A β-sheet surface poses two chemical problems for a binder: its exposed backbone needs hydrogen-bond partners in the proper geometry, and its side chains mix oily groups with charged ones. The site considered here, on a bacterial FlgD/Vpr Ig-like domain-containing protein, consists of such strands and their adjoining loops, and the binder is a nanobody. All structures and binding effects described are computed estimates that still await experimental confirmation.

Target sequence: MKNYPNPFNPSTTISYTLPEASTVRLTIYNILGQQVRTLINNRQAAGIHAVQWDGHDDAGRSVASGLYFYRLTAGEFTQTQKMLLLK

Starting nanobody: QVQLVESGGGSVQAGGSLRLSCAASGSISSLDVVGWFRQAPGKEREGVAALVVENGATYYADSVKGRFTVSLDNAKNTVYLQMNSLKPEDTALYYCAALIFGRIERRGSDGGRYWGQGTQVTVSA

Folding the sequences together gives this model.
């Protein structure tokens, strides 16, 4: 799982591969661990997936420049990666 | 696997100071982010302070900025939280946390985030 571009302003694309159909949750957090945005929360087929984050929180507000991390949970697996927003 | 053990909690009067310690079982240089969370009664757990191990950058919640300092001692494999000018609203169970990026974890993990058992801080008016 990775995002491109990184650093980004204000949009980045997160790409991941599912080896089998799974329930997927993809959530953005700030460095203090506060939830910023939920991008995916549904069942997805096996294969390659991509989703864009536009640098906005769940309320639709633009977030500040800084370090963020995103966590993917797919079935019984989870992974966390970092990304850098530079406005 | 990383084990984290907090210590240094206790009771103090408002305006007092405490220093929390978090001992790590593995090399702390293998962690990406270390930090502190707290949970007051009836409230959700909140992030208090974070330190990026690679470059030493620190981050604080607005409610503690200027009063709390997170630091790292690589030689002692220990993360510290210096808490000054304590207020009754700082009363909470404080947790040490560590995060490792890129690691794929199985069910029952917190996405590469590791927690201590918590240490109680009580601030009297």
């Amino acid at each position: 799982m990775k995002n491109y571009p990184n650093p980004f302003n204000p949009s980045t694309t997160i790409s991941y591969t599912l080896p089998e159909a799974s329930t997927v949750r993809l959530t953005i957090y700030n460095i203090l661990g506060q939830q910023v945005r939920t991008l995916i929360n549904n069942r997805q087929a096996a294969g390659i997936h991509a989703v864009q984050w536009d640098g906005h929180d769940d309320a639709g507000r633009s977030v500040a420049s800084g370090l963020y991390f995103y966590r993917l949970t797919a079935g019984e697996f989870t992974q966390t990666q970092k990304m850098l927003l530079l406005k | 696997q990383v084990q984290l053990v907090e210590s240094g909690g206790g009771s103090v009067q408002a305006g007092g100071s405490l220093r929390l310690s978090c001992a790590a079982s593995g090399s702390i240089s293998s962690l990406d982010v270390v930090g502190w969370f707290r949970q007051a009664p009836g409230k959700e757990r909140e992030g208090v302070a974070a330190l990026v191990v690679e470059n030493g950058a620190t981050y604080y919640a607005d409610s503690v900025k200027g009063r709390f300092t997170v630091s790292l001692d690589n030689a002692k494999n220990t993360v510290y939280l210096q808490m000054n000018s304590l207020k009754p609203e700082d009363t909470a169970l404080y947790y040490c946390a560590a995060l490792i990026f890129g690691r794929i974890e199985r069910r029952g993990s917190d996405g590469g985030r590791y927690w201590g058992q918590g240490t109680q801080v009580t601030v009297s008016a």

Residues are numbered sequentially along each chain, without an antibody numbering scheme. In the starting model, the nanobody's third binding loop, CDR3, forms backbone hydrogen bonds with target E76, T78 and T80. CDR1, CDR2 and framework residue F37 meet the target loop from I31 to G33, and binder E54 forms a salt bridge with target K82. Each trial modifies the running best, initially this design.

## Trial 1: Position 101

Mutating F to W at position 101, in CDR3, gives a weaker predicted binder. The phenylalanine lies against target F69, T80, Q81 and K82, whereas the variant cannot be placed reliably on the target. The larger ring may be hard to accommodate in this particular sequence, and the starting design stands.

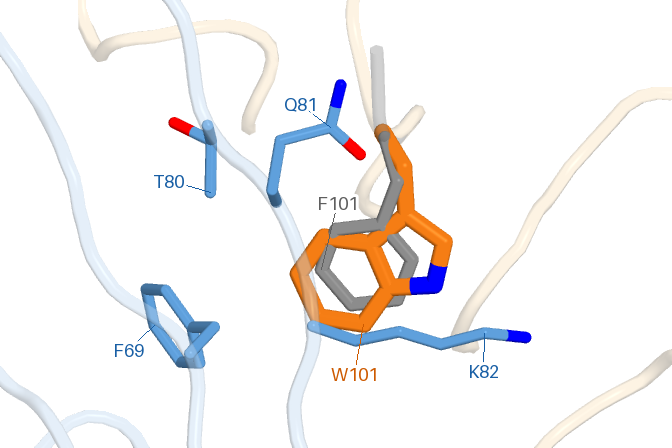
F to W at position 101, with the old side chain in gray, the new one in orange, and target F69, T80, Q81 and K82 in blue. Only one of the repeated predictions is pictured each time, with dashes for its possible hydrogen bonds; a bond that most other predictions lack is treated as absent in the text.

## Trial 2: Positions 103, 104 and 109

Three CDR3 mutations come together: R to K at position 103, I to P at 104 and S to D at 109. The model suggests lower affinity than before, and none is kept. Binder I104 rests on target F77 and Q79, while R103 and S109 only graze the target. The variant's binding mode is uncertain. Proline could cost hydrophobic contact and distort the loop, but its effect is not isolated.

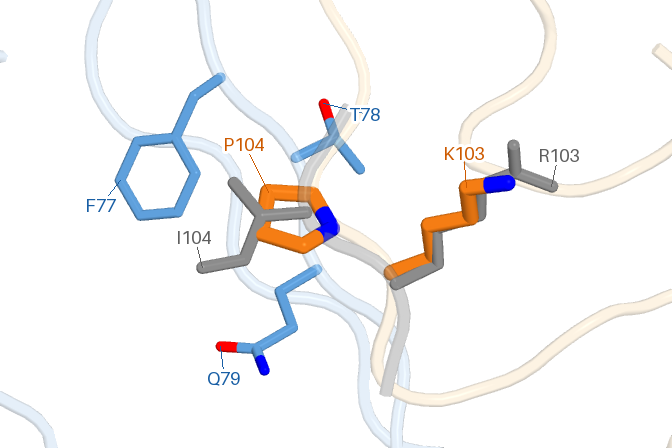
I to P at position 104 and R to K at 103, with target F77, T78 and Q79.

## Trial 3: Position 110

With D to E at position 110, in CDR3, the design is predicted to perform on a par with the running best. Aspartate forms a salt bridge with target R71, which the longer glutamate scarcely contacts. The bridge therefore seems to contribute little, as is common for ion pairs competing with water. Aspartate stays.

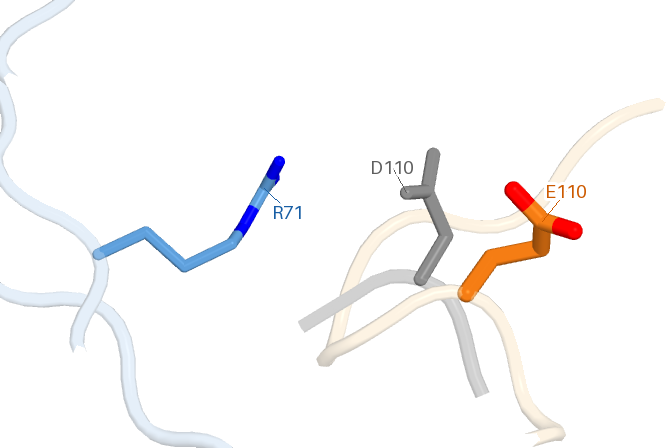
D to E at position 110, with target R71.

## Trial 4: Position 111

Predicted affinity after G to A at position 111 is essentially unaltered. The backbone of this CDR3 glycine hydrogen-bonds to target T80, while alanine only brushes R71 and T80. That bond appears dispensable, but the added methyl group brings no evident benefit and is not adopted.

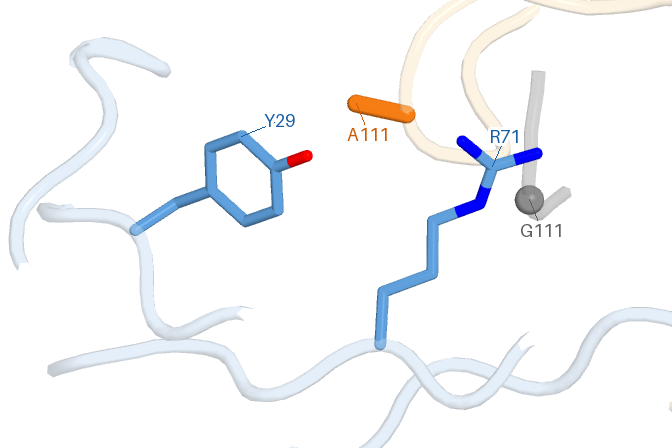
G to A at position 111, with target Y29 and R71 and the old binder laid onto the new pose.

## Trial 5: Position 109

It would seem that S to T at position 109 leaves computed affinity about where it was. Both small hydroxyl side chains make only marginal contact with target T78, consistent with a peripheral role for this CDR3 position. Serine remains.

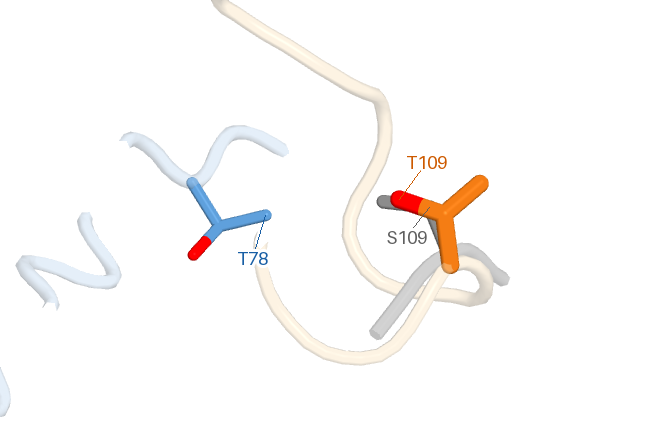
S to T at position 109, with target T78.

## Trial 6: Positions 102, 105 and 111

The variant combining G to D at position 102, E to D at 105 and G to S at 111 is a weaker predicted binder and is set aside. All the original residues bond through the CDR3 backbone: G102 to target Q79 and T80, E105 to T78, and G111 to T80. No dependable arrangement emerges for the variant. Replacing glycine may crowd this close approach, although the mutations cannot be judged separately.

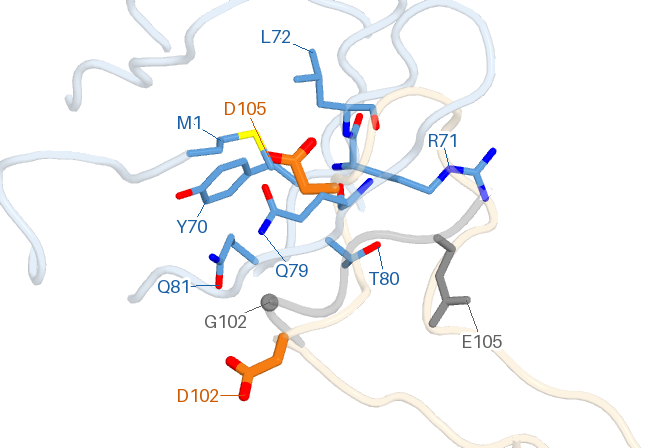
E to D at position 105 and G to D at 102, laid onto the earlier pose near target residues including R71, Q79, T80 and Q81.

## Trial 7: Positions 33, 101 and 106

This trial joins V to L at position 33, F to W at 101 and R to P at 106. The model suggests higher affinity, and all three enter the running best.

In CDR1, leucine keeps valine's contact with target I31. In CDR3, W101 occupies the same patch as phenylalanine, formed by target F69, T80, Q81 and K82. P106 gives up arginine's close contact with target F77, and the salt bridge from binder E54 to target K82 also disappears. Larger hydrophobic groups may fill the interface better, and proline may stiffen the loop. Since tryptophan alone is unfavorable in trial 1, its effect apparently depends on one or both accompanying mutations.

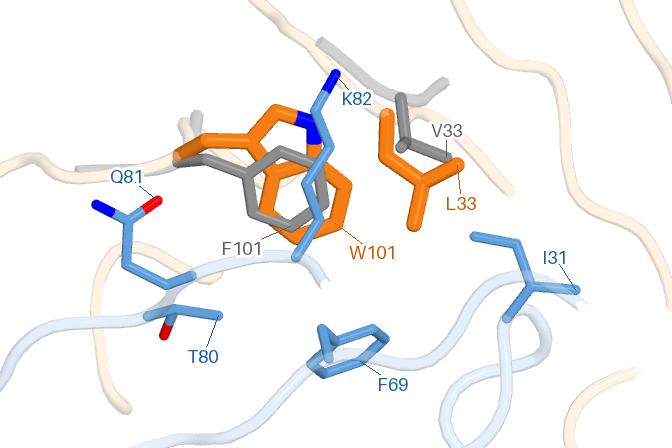
F to W at position 101 and V to L at 33, with target I31, F69, T80, Q81 and K82.

## Trial 8: Position 113

The form with R to Y at position 113, in CDR3, is predicted to outperform the running best and replaces it. Arginine holds a positive charge near target R71, whereas tyrosine is neutral and leans on target F69. Binder E54 also regains its salt bridge with target K82. Relief of charge repulsion is a plausible cause, perhaps helped by these contacts.

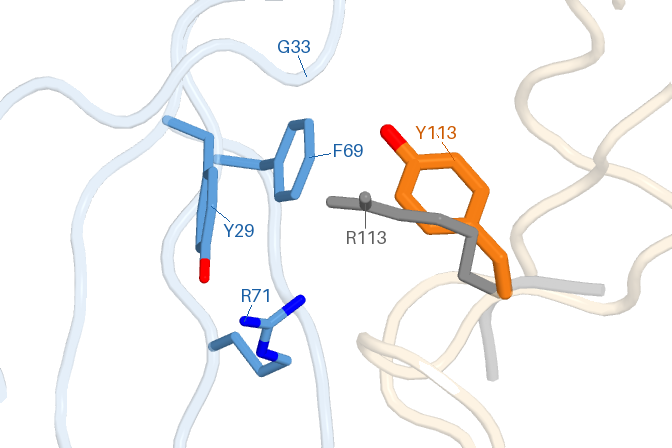
R to Y at position 113, with target Y29, G33, F69 and R71.

## Trial 9: Position 99

Modelled affinity after L to F at position 99 is severely compromised, so leucine stays. This CDR3 residue sits against target F69, and with phenylalanine the complex is no longer well defined. Although aromatic rings often pair favorably, the space here probably suits the smaller, branched leucine.

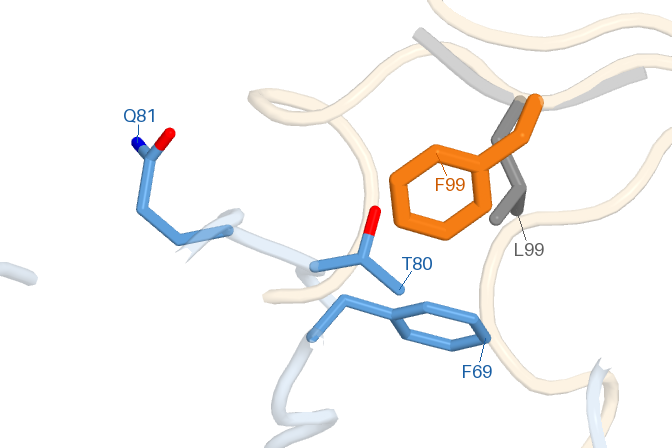
L to F at position 99, laid onto the earlier pose, with target F69, T80 and Q81.

## Trial 10: Position 33

It would seem that L to F at position 33 leaves predicted affinity far lower. Valine and leucine both nestle against target I31, but the phenylalanine variant finds no convincing placement and is discarded. This CDR1 contact appears to suit an aliphatic group better than a broad, rigid ring.

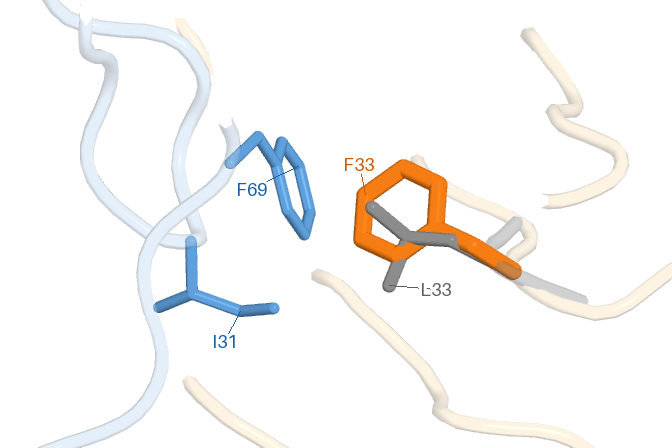
L to F at position 33, with target I31 and F69.

## Trial 11: Position 105

Mutating E to R at position 105 yields a stronger predicted binder, which becomes the running best. Both residues make the same backbone hydrogen bond with target T78, and binder Y113 actually loses its close contact with target F69. These contacts do not explain the gain. A longer-range effect of reversing the charge, perhaps involving target E76, is possible.

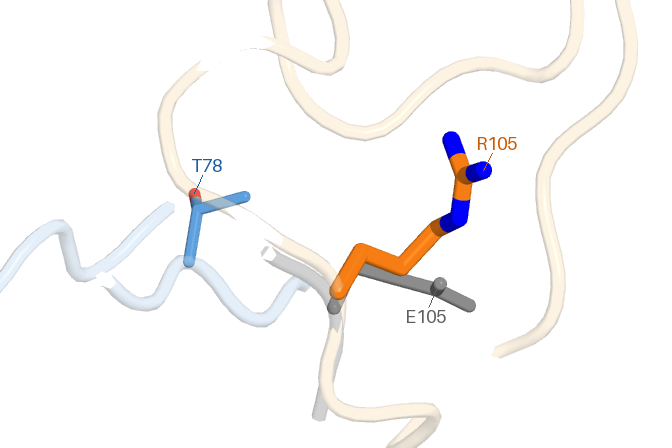
E to R at position 105, with target T78.

## Trial 12: Positions 33, 105 and 106

Here L to P at position 33 accompanies R to L at 105 and P to H at 106. The model suggests much lower affinity, and the set is dropped. Beforehand, binder L33 contacts target I31, R105 pairs with the backbone of T78, and P106 skims E76 and T78. Afterwards the binder's position is unresolved. Moving proline out of one loop and into another could reshape both, but no single cause is established.

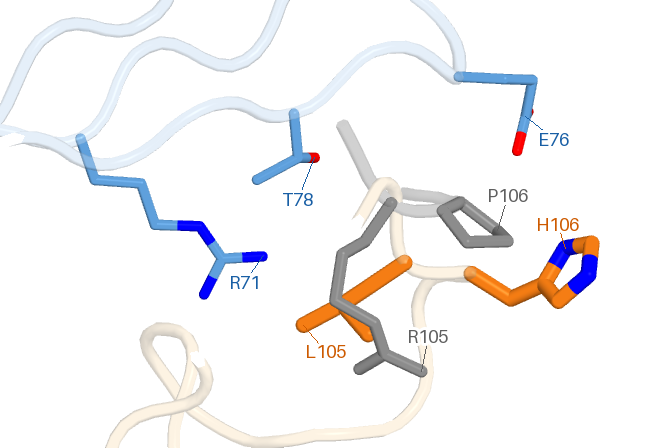
R to L at position 105 and P to H at 106, with target R71, E76 and T78.

## Trial 13: Position 99

With L to R at position 99, the design is expected to perform far worse than the running best, which is retained. Leucine offers target F69 a nonpolar partner, while the arginine variant has no reliable fit. As with phenylalanine, size may be the obstacle, compounded here by a charge in hydrophobic surroundings.

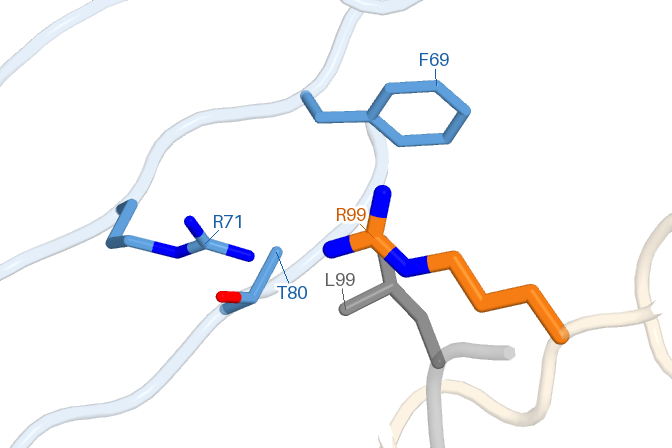
L to R at position 99, with target F69, R71 and T80.

## Trial 14: Position 101

Predicted affinity after W to F at position 101 is reduced. Both rings contact target F69, T80, Q81 and K82, so any advantage may lie in how fully the larger indole covers them. This reversal isolates tryptophan's benefit in the present sequence, in contrast to its cost in the starting one. W101 is kept.

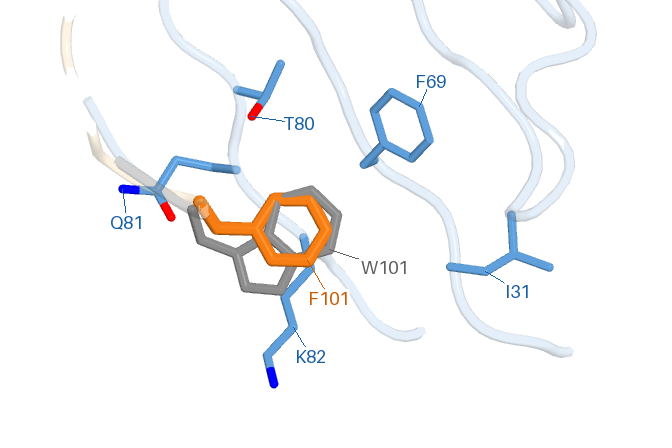
W to F at position 101, with target I31, F69, T80, Q81 and K82.

## Trial 15: Position 99

It would seem that L to F at position 99, now in a design carrying R105, again leaves computed affinity far lower. Leucine's contact with target F69 gives way to an ill-defined complex, as in trial 9. The repetition supports a local limit on size or shape, and leucine remains.

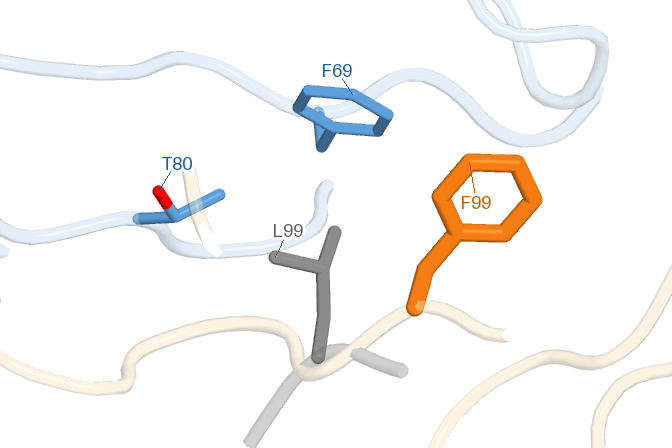
L to F at position 99, with target F69 and T80.

## Trial 16: Positions 59, 104 and 113

The variant with Y to H at position 59, I to Q at 104 and Y to F at 113 is a much weaker predicted binder and is not carried forward. In CDR2, H59 still meets target I31, and in CDR3, F113 engages target F69 more closely than tyrosine does. Q104 retains isoleucine's contact with target F77 but loses Q79. Greater polarity at 59 and 104 may weaken hydrophobic contact, though these modest contact changes hardly explain so large a loss.

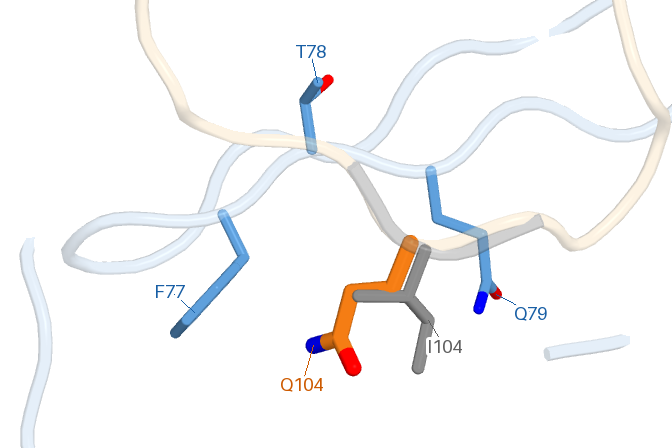
I to Q at position 104, with target F77, T78 and Q79.

## Trial 17: Position 102

The model suggests that G to R at position 102 leaves affinity far lower than before, and glycine stays. Its backbone hydrogen-bonds with target Q79 and T80, whereas arginine makes no persistent contact. The likely reason, also consistent with trial 6, is that this pairing needs glycine's small size or conformational freedom.

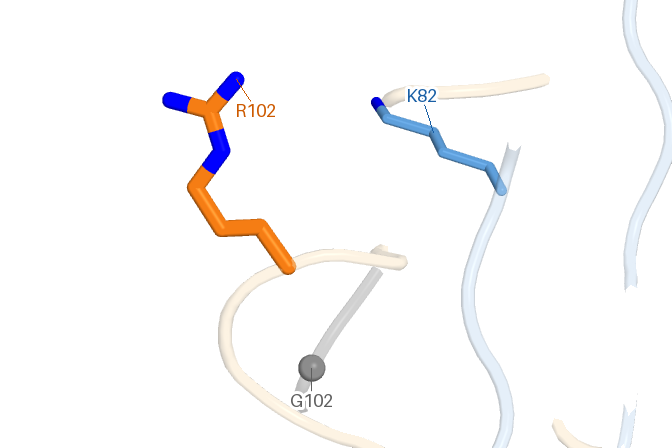
G to R at position 102, with target K82 and the old binder laid onto the new pose.

## The resulting design

The best design overall comes from trial 11 and is predicted to bind far better than the starting nanobody, with a confidently modelled interface. It carries V to L at position 33, F to W at 101, E to R at 105, R to P at 106 and R to Y at 113.

Final sequence: QVQLVESGGGSVQAGGSLRLSCAASGSISSLDLVGWFRQAPGKEREGVAALVVENGATYYADSVKGRFTVSLDNAKNTVYLQMNSLKPEDTALYYCAALIWGRIRPRGSDGGYYWGQGTQVTVSA

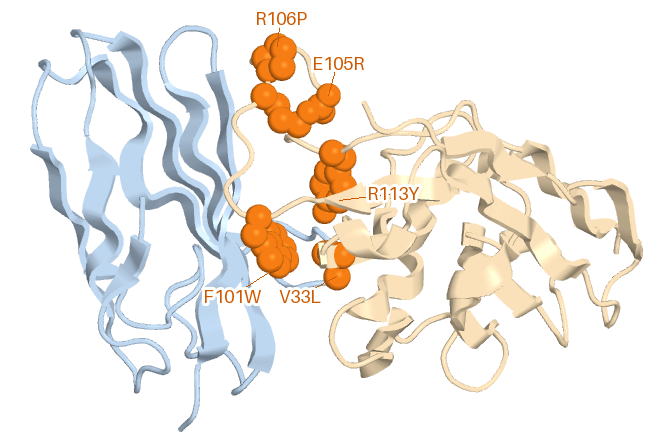
The final complex, with the target in pale blue, the binder in pale orange and side chains that differ from the start as orange spheres.

The predictions favor a CDR3 whose backbone pairs through G102, R105 and R107 with target T80, T78 and E76, with glycine at 102 and arginine preferred to glutamate at 105. Around it they favor closely fitted hydrophobic groups: binder L33 and Y59 on target I31, L99 on F69, I104 on F77 and Q79, and W101 across F69 and T80 to K82. Tryptophan's advantage appears only in designs that also carry L33 and P106. Binder E54 supplies an acidic partner for target K82, and neutral tyrosine at 113 is preferred to a positive charge near target R71.

Positions 109 to 111 tolerate single conservative changes. The predictions argue against phenylalanine at 33 or 99, arginine at 99 or 102 and, less certainly because it is changed only in combination, replacing isoleucine at 104 with proline or a polar side chain.